Interviewer: The target is CheW from Bacillota: MELLAENQNATSTEEIQVVVFKLGQEEYAVDILSVQEINKLLRVTRVPKAPYCIEGVINLRGNVIPLINLHKRFGLGKLEKTEETRIIVFEYQDIRAGIIVDEVTEVSRLKVTDIEQASRVYGSLDADFISGVGKMDGRLIILLNLAKLLEI

The starting minibinder is: GNEEIEMIFRVLAEFEDENPVPAENEEEIEAYAEEFEAFFRRKMRDLDGEVLEELAEMARSLMKLYLRMQLRWGPR

Co-folded model of the target and the binder:
Amino acid sequence: MELLAENQNATSTEEIQVVVFKLGQEEYAVDILSVQEINKLLRVTRVPKAPYCIEGVINLRGNVIPLINLHKRFGLGKLEKTEETRIIVFEYQDIRAGIIVDEVTEVSRLKVTDIEQASRVYGSLDADFISGVGKMDGRLIILLNLAKLLEI
Amino acid sequence: GNEEIEMIFRVLAEFEDENPVPAENEEEIEAYAEEFEAFFRRKMRDLDGEVLEELAEMARSLMKLYLRMQLRWGPR
């Protein structure tokens, strides 16, 4: 019996692991399987004429990685850099990039049955960047679509 | 390190000022990066041969990264 991808009731025990982080007051997540490492914000090398949402690049052990400023990418206002600011480095389809986030709050499991497919815009965020919206401990977590984030 | 990356991006900006044709696919990216590598080697011709080879390879890689950034996240 084959279930549609939108029918999440087929396996109530299916879970994904996610890295949960904040941009402003809202919580977002990415699949941990795509995450390579999480670092404090380190020296960023400016790139002349870089796209607006690109903060610059960092050098991770000889690998030069672009850093995406998600506040700019999503139109969320100014990023305020603090001691809680983190870089999440991920790899998707052989493309490596980092995102700058306000804080990483946890690594946790999210039941697939607790994930609703995004069918509408959440706040000002384009639904194309959302792969789903999960509930975790009474909180709403916006799951990011990494494929869309990496392609325009 | 970071100082070499900064220097290469400065040379890249100079090259782009003279060659402002945006690359729109991987074939154009490869071709443009090859031209930049040649430009970089000419500009840095006074460097020791081993150092020049390392920096030229890095310059080619950074130009491709730069062009991919523009393609993915730049103005349409």
């Amino acid at each position: 019996m084959e279930l549609l991808a939108e029918n999440q009731n087929a396996t109530s025990t299916e879970e994904i692991q996610v890295v949960v982080f904040k941009l402003g007051q809202e919580e977002y997540a990415v699949d941990i399987l795509s995450v390579q490492e999480i670092n404090k914000l380190l020296r960023v090398t400016r790139v002349p004429k870089a796209p607006y949402c690109i903060e610059g690049v960092i050098n991770l052990r000889g690998n030069v990685i672009p850093l995406i400023n998600l506040h700019k990418r999503f139109g969320l206002g100014k990023l305020e850099k603090t001691e809680e600011t983190r870089i999440i480095v991920f790899e998707y389809q052989d493309i490596r990039a980092g995102i700058i986030v306000d804080e990483v709050t946890e690594v946790s499991r999210l039941k697939v049955t607790d994930i609703e497919q995004a069918s509408r815009v959440y706040g000002s965020l384009d639904a194309d960047f959302i792969s789903g919206v999960g509930k975790m401990d009474g909180r709403l977590i916006i799951l990011l679509n990494l494929a869309k984030l990496l392609e325009i | 390190g970071n100082e070499e990356i900064e220097m290469i991006f400065r040379v890249l900006a100079e090259f782009e000022d003279e060659n402002p044709v945006p690359a729109e696919n991987e074939e154009e990216i490869e071709a443009y990066a090859e031209e930049f590598e040649a430009f970089f080697r000419r500009k840095m011709r006074d460097l020791d041969g081993e150092v020049l080879e390392e920096l030229a390879e890095m310059a080619r890689s950074l130009m491709k990264l730069y062009l991919r950034m523009q393609l993915r996240w730049g103005p349409r």

Designer: All structures and binding effects here are computed, not measured.

Interviewer: The first step changes the binder's Asn2 to His, Glu16 to Arg and Leu65 to Tyr. On the target, Asn2 touches Arg43, Glu16 forms a salt bridge with Lys49, and Leu65 meets Val64 and Pro66. Is this likely to harm binding?

Designer: Yes, it is predicted to be very harmful, and no reliable pose emerges. Charge repulsion at Lys49 or crowding by tyrosine could contribute. The starting design remains the parent.

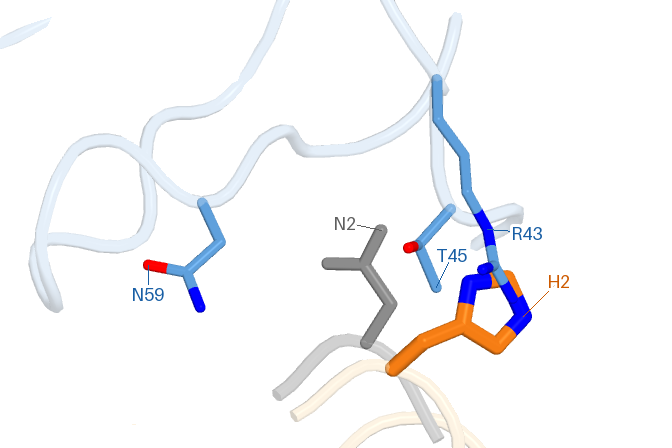
Asn2 to His, overlaid on the parent's pose, with the old side chain gray, the new one orange, and target Arg43, Thr45 and Asn59 blue. The close-ups each come from a single predicted structure, whose polar contacts are dashed; the discussion ignores those that don't recur across predictions.

Interviewer: Binder Phe9 touches target Val47, Pro48 and Val57, Tyr66 meets Val47, and Gln70 touches Pro51 and hydrogen-bonds to Lys49's backbone. Will Phe9 to Leu, Tyr66 to Lys and Gln70 to Ile strengthen engagement?

Designer: No, predicted binding is far weaker, with no dependable pose. Two aromatic rings and a hydrogen-bonding amide disappear together, so the blame cannot be divided.

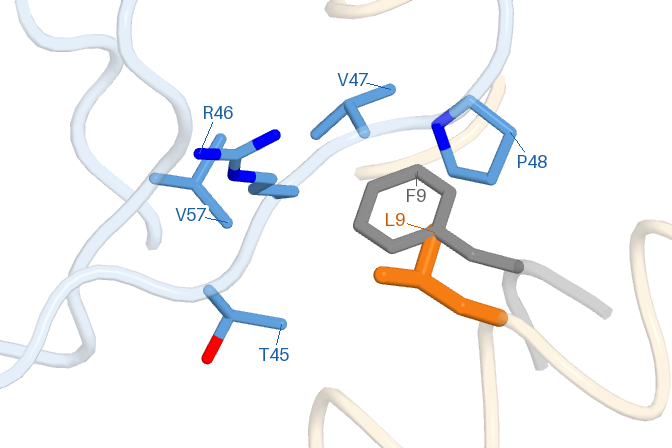
Phe9 to Leu beside target Val47, Pro48 and Val57.

Interviewer: True or false: Ser61 to Glu, at a third-helix position with no stable target contact, would cost some binding.

Designer: False; it gains predicted binding and becomes the parent. Glutamate makes no lasting contact either, so the contacts don't explain the gain.

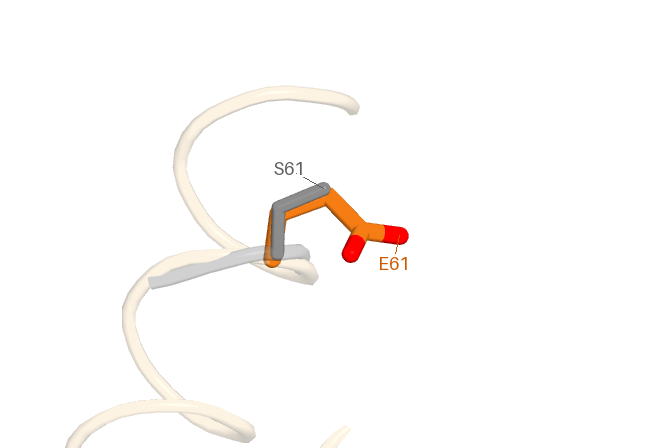
Ser61 to Glu, with no target residue close enough to draw.

Interviewer: Next come Asn2 to Asp, beside target Arg43, and Glu16 to Leu, at the salt bridge to target Lys49. How well does it bind afterward?

Designer: Better, the prediction says, and both changes carry forward. Asp2 stays against Arg43, plausibly suiting its positive charge, while Leu16 only grazes Lys49. Binder Phe9 adds contact with target Thr45, and Tyr66 hydrogen-bonds to Lys49's backbone. Neither change can take sole credit.

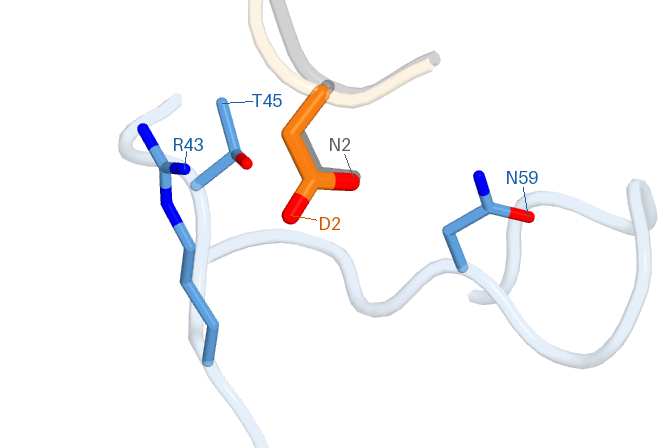
Asn2 to Asp near target Arg43, Thr45 and Asn59.

Interviewer: Binder Ile5 rests against target Thr45 and Asn59, and Leu62 against Val64. Are Ile5 to Val and Leu62 to Ala likely to be harmful?

Designer: Yes, harm is predicted. Val5 keeps both partners, but Ala62 loses Val64, and the binder's Tyr66 hydrogen bond disappears. Shorter side chains probably fill the interface less well.

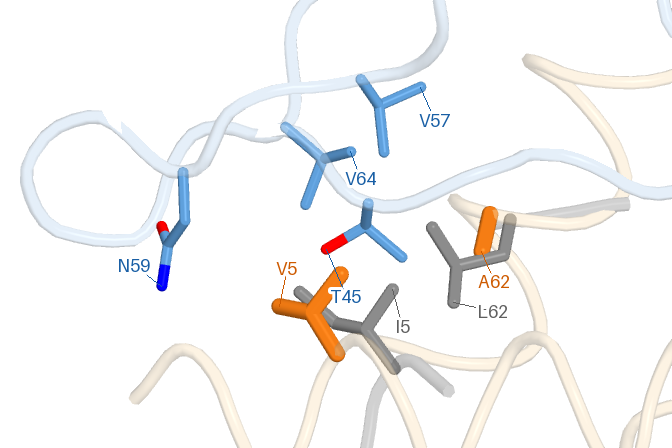
Ile5 to Val and Leu62 to Ala, with target Thr45, Val57, Asn59 and Val64.

Interviewer: Binder Asp2 touches target Arg43, while Tyr66 meets Val47 and bonds to Lys49's backbone. Will Asp2 to Glu with Tyr66 to Met engage the target more strongly?

Designer: No, far less strongly in the prediction. Glu2 keeps Arg43 and Met66 keeps Val47, but the hydrogen bond goes. Losing tyrosine's ring and hydroxyl may matter, though the longer acid could too.

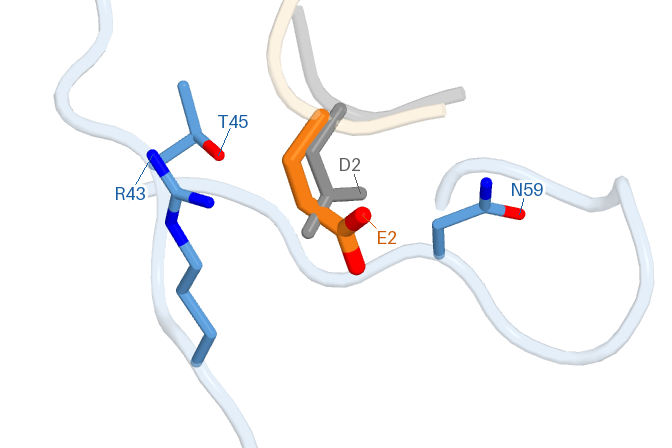
Asp2 to Glu near target Arg43, Thr45 and Asn59.

Interviewer: Binder Phe9 lies against target Thr45, Val47, Pro48 and Val57. True or false: Phe9 to His would cost binding.

Designer: True, the computed loss is large, and no trustworthy pose remains. This mostly nonpolar patch probably suits a phenyl ring much better than a smaller, polar one.

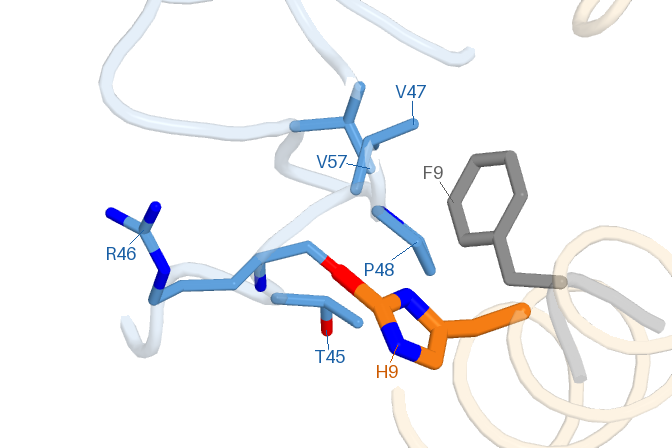
Phe9 to His among target Thr45, Val47, Pro48 and Val57.

Interviewer: After Phe9 to Trp on that same patch, plus Arg72 to Tyr where arginine touches target Ile95, how well does it bind?

Designer: Far less well, by prediction. Trp9 keeps the patch except Thr45, and Tyr72 trades Ile95 for target Glu151. The larger ring at position 9 may fit poorly, but either change could be responsible.

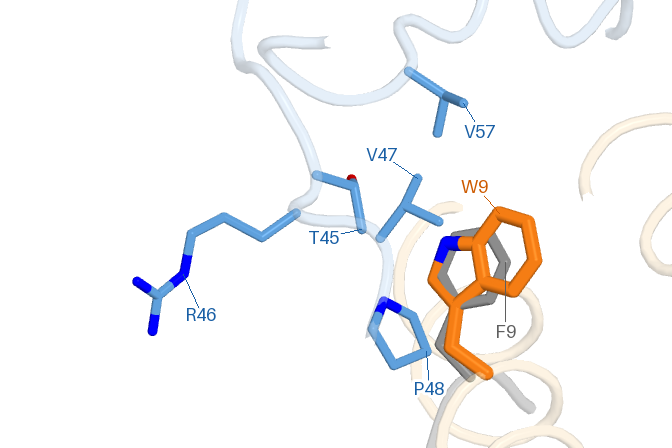
Phe9 to Trp among target Thr45, Val47, Pro48 and Val57.

Interviewer: Now Arg72 to Tyr comes with Gly1 to Asn, where glycine brushes target Asn59. Is that likely to be harmful?

Designer: Yes, predicted binding falls. Asn1 still only brushes Asn59, and Tyr72 again leaves Ile95 for Glu151, making it the likelier cause. The milder loss suggests that Trp9 carries its own cost in the previous step.

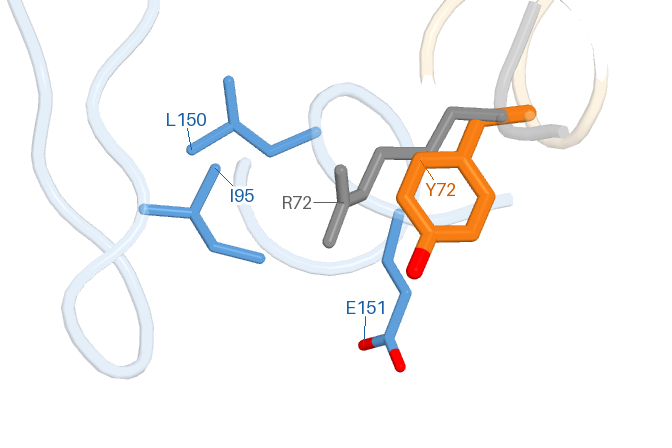
Arg72 to Tyr near target Ile95, Leu150 and Glu151.

Interviewer: Binder Asp2 meets target Arg43, and Gly74 skims Pro51. Will Asp2 to Ile and Gly74 to Lys tighten engagement?

Designer: No, it is expected to be much weaker, with no credible pose. Isoleucine cannot complement Arg43's charge, and lysine may restrict the backbone just past the binder's third helix, but both are guesses.

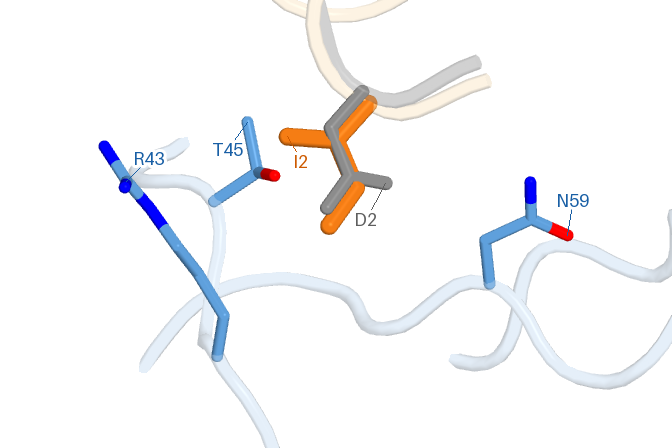
Asp2 to Ile near target Arg43, Thr45 and Asn59.

Interviewer: Binder Glu3 has no consistent target partner. True or false: Glu3 to Asp would cost binding.

Designer: False; predicted binding is about unchanged, and the parent stays. Asp3 forms a salt bridge with target Arg43, perhaps adding little because binder Glu6 already pairs with it.

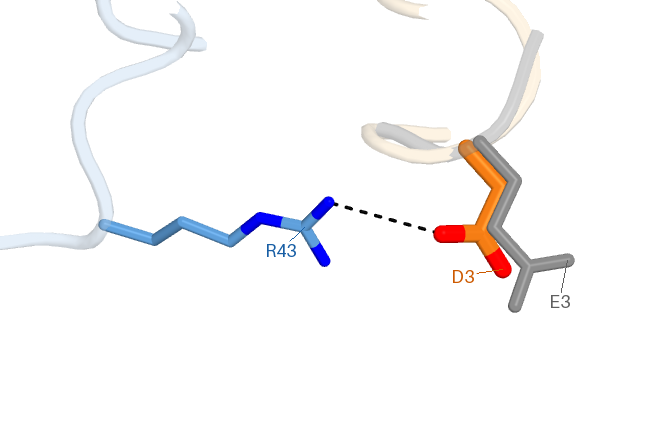
Glu3 to Asp beside target Arg43.

Interviewer: Binder Phe9 covers the patch around target Val47, and Leu62 touches Val64. After Phe9 to Ala and Leu62 to Arg, how does it bind?

Designer: Much less well in the prediction, and in a different pose. Arg62 pairs with target Glu116 and touches Leu140, while Ala9 hardly reaches Glu116. Removing two hydrophobic contacts probably undermines the original site.

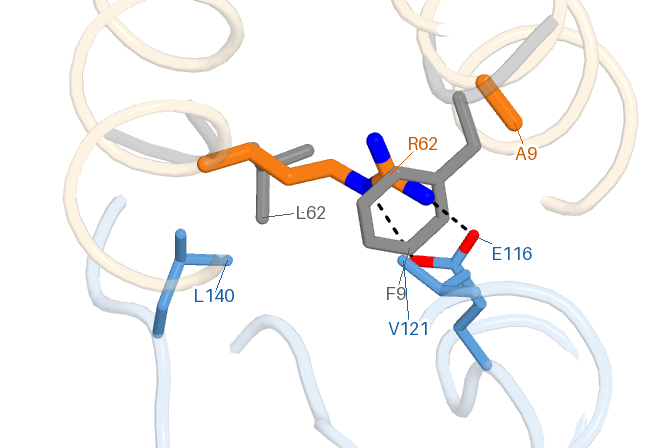
Phe9 to Ala and Leu62 to Arg, with the parent overlaid on the new pose near target Glu116, Val121 and Leu140.

Interviewer: Consider Ile5 to Tyr, Met69 to Tyr and Trp73 to Val. On the target, Ile5 meets Thr45 and Asn59, and Met69 meets Val47, Pro51 and Pro66. Trp73 nestles among Pro51, Cys53, Ile54, Pro66, Ile68 and Leu150, hydrogen-bonding to Leu149's backbone. Is harm likely?

Designer: Yes, severe harm is predicted, leaving no reliable pose. Valine can supply neither tryptophan's bulk nor its hydrogen bond, and the tyrosines may crowd the interface. Their separate effects are unknown.

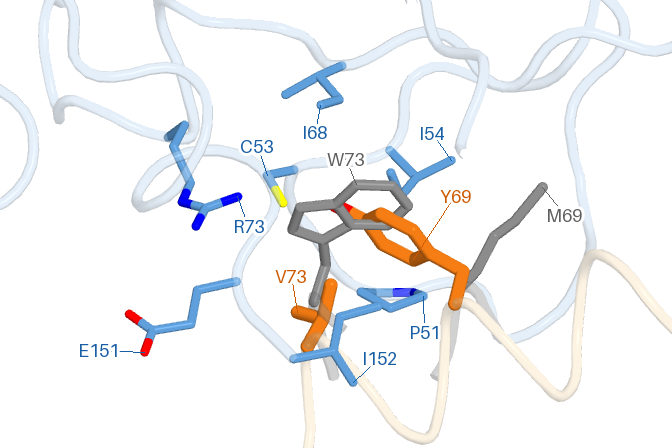
Trp73 to Val and Met69 to Tyr near target Pro51, Cys53, Ile54 and Ile68.

Interviewer: Will Leu62 to Val, against target Val64, and Gly74 to Ser, at the edge of target Pro51, make it engage more strongly?

Designer: No, less strongly as modelled. Ser74 still skims Pro51, but Val62 loses Val64, as alanine does. Leucine's reach seems useful, though it is never changed alone.

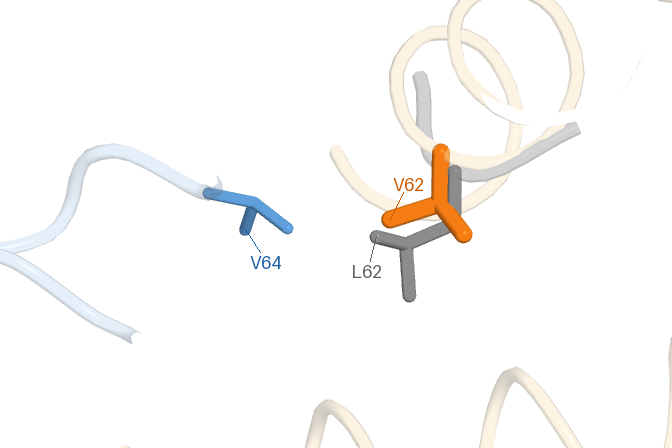
Leu62 to Val beside target Val64.

Interviewer: Binder Leu12 grazes target Pro48, Ala13 rests on it, and Phe40 has no regular target contact. True or false: Leu12 to Met, Ala13 to Gly and Phe40 to Tyr would cost binding.

Designer: False; computed binding is about the same, so the parent stands. Met12 settles against Pro48, Gly13 only brushes Pro48 and Lys49, and Tyr40 finds no target partner. Gains and losses may cancel.

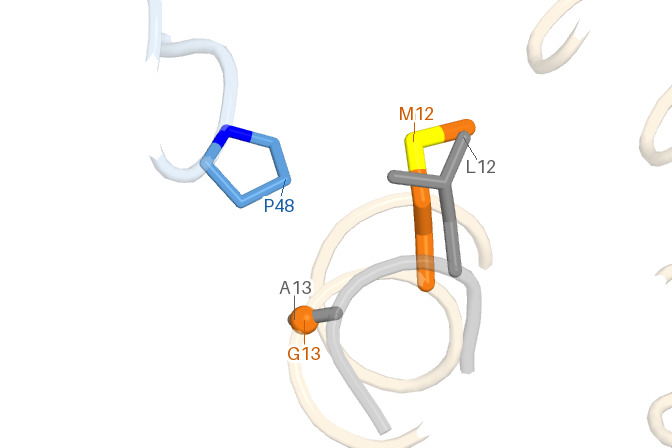
Ala13 to Gly and Leu12 to Met beside target Pro48.

Interviewer: After Glu3 to Asp, Pro22 to Lys and Glu24 to Arg, all replacing residues without stable target contacts, how well does it bind?

Designer: Better, by prediction, and this becomes the parent. Asp3 bridges to target Arg43, and binder Leu12 and Leu16 settle against Pro48 and Lys49, although Tyr66 loses its hydrogen bond. Since Asp3 alone is neutral, the loop changes at 22 and 24 probably contribute, but neither holds a target contact that explains how.

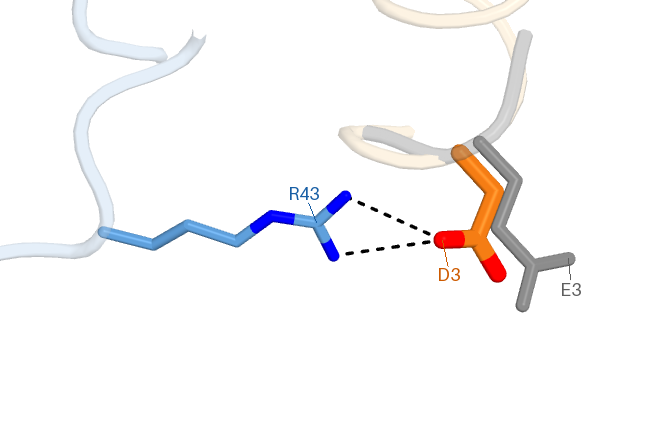
Glu3 to Asp with target Arg43.

Interviewer: Binder Arg72 now touches target Ile95 and hydrogen-bonds to Leu150's backbone. Is Arg72 to Glu likely to be harmful?

Designer: Yes, the predicted loss is large. Glu72 loses both interactions and only grazes target Leu150 and Glu151. Its side chain cannot donate that hydrogen bond, and Glu151 may repel it.

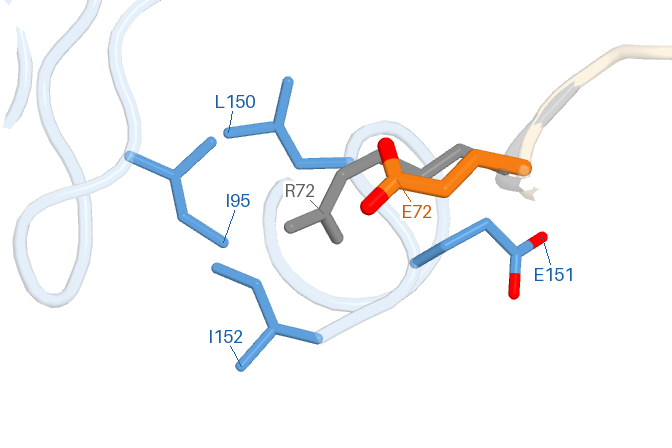
Arg72 to Glu near target Ile95, Leu150, Glu151 and Ile152.

Interviewer: Which design comes out best?

Designer: The one carrying Asn2 to Asp, Glu3 to Asp, Glu16 to Leu, Pro22 to Lys, Glu24 to Arg and Ser61 to Glu. It is predicted to bind far better than the start, with a confidently modelled interface.

Its sequence is: GDDEIEMIFRVLAEFLDENPVKARNEEEIEAYAEEFEAFFRRKMRDLDGEVLEELAEMARELMKLYLRMQLRWGPR

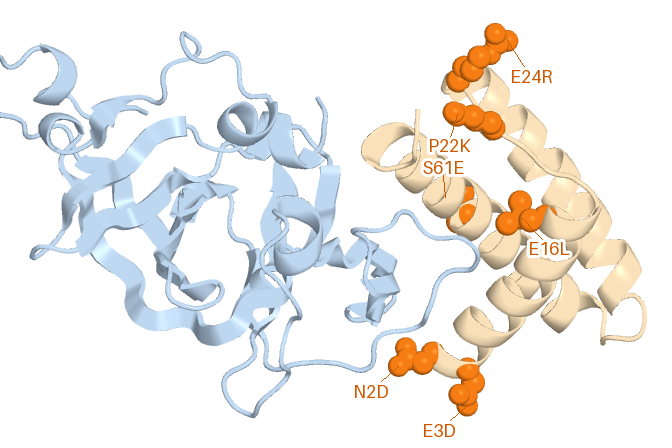
The final complex, with the target pale blue, the binder pale orange, and side chains that differ from the start as orange spheres.

Interviewer: What does this target want from a binder?

Designer: The predictions favor a hydrophobic face on the binder's first and third helices. The clearest cases are phenylalanine at 9, over target Val47, Pro48 and Val57, and arginine at 72, reaching target Ile95 and Leu150's backbone. Contacts and grouped changes also support keeping binder Trp73 in its nonpolar pocket, aliphatic Ile5, Leu62 and Leu65, flexible Met69, aromatic Tyr66 and hydrogen-bonding Gln70.

At the rim, they favor acids at binder positions 2, 3 and 6 around target Arg43, with Leu16 and Asp17 beside target Lys49, though an extra salt bridge alone need not help. They disfavor a polar ring at 9 or an acid at 72 and, less certainly, resizing position 9, tyrosine at 72, or shortening 62 or 73.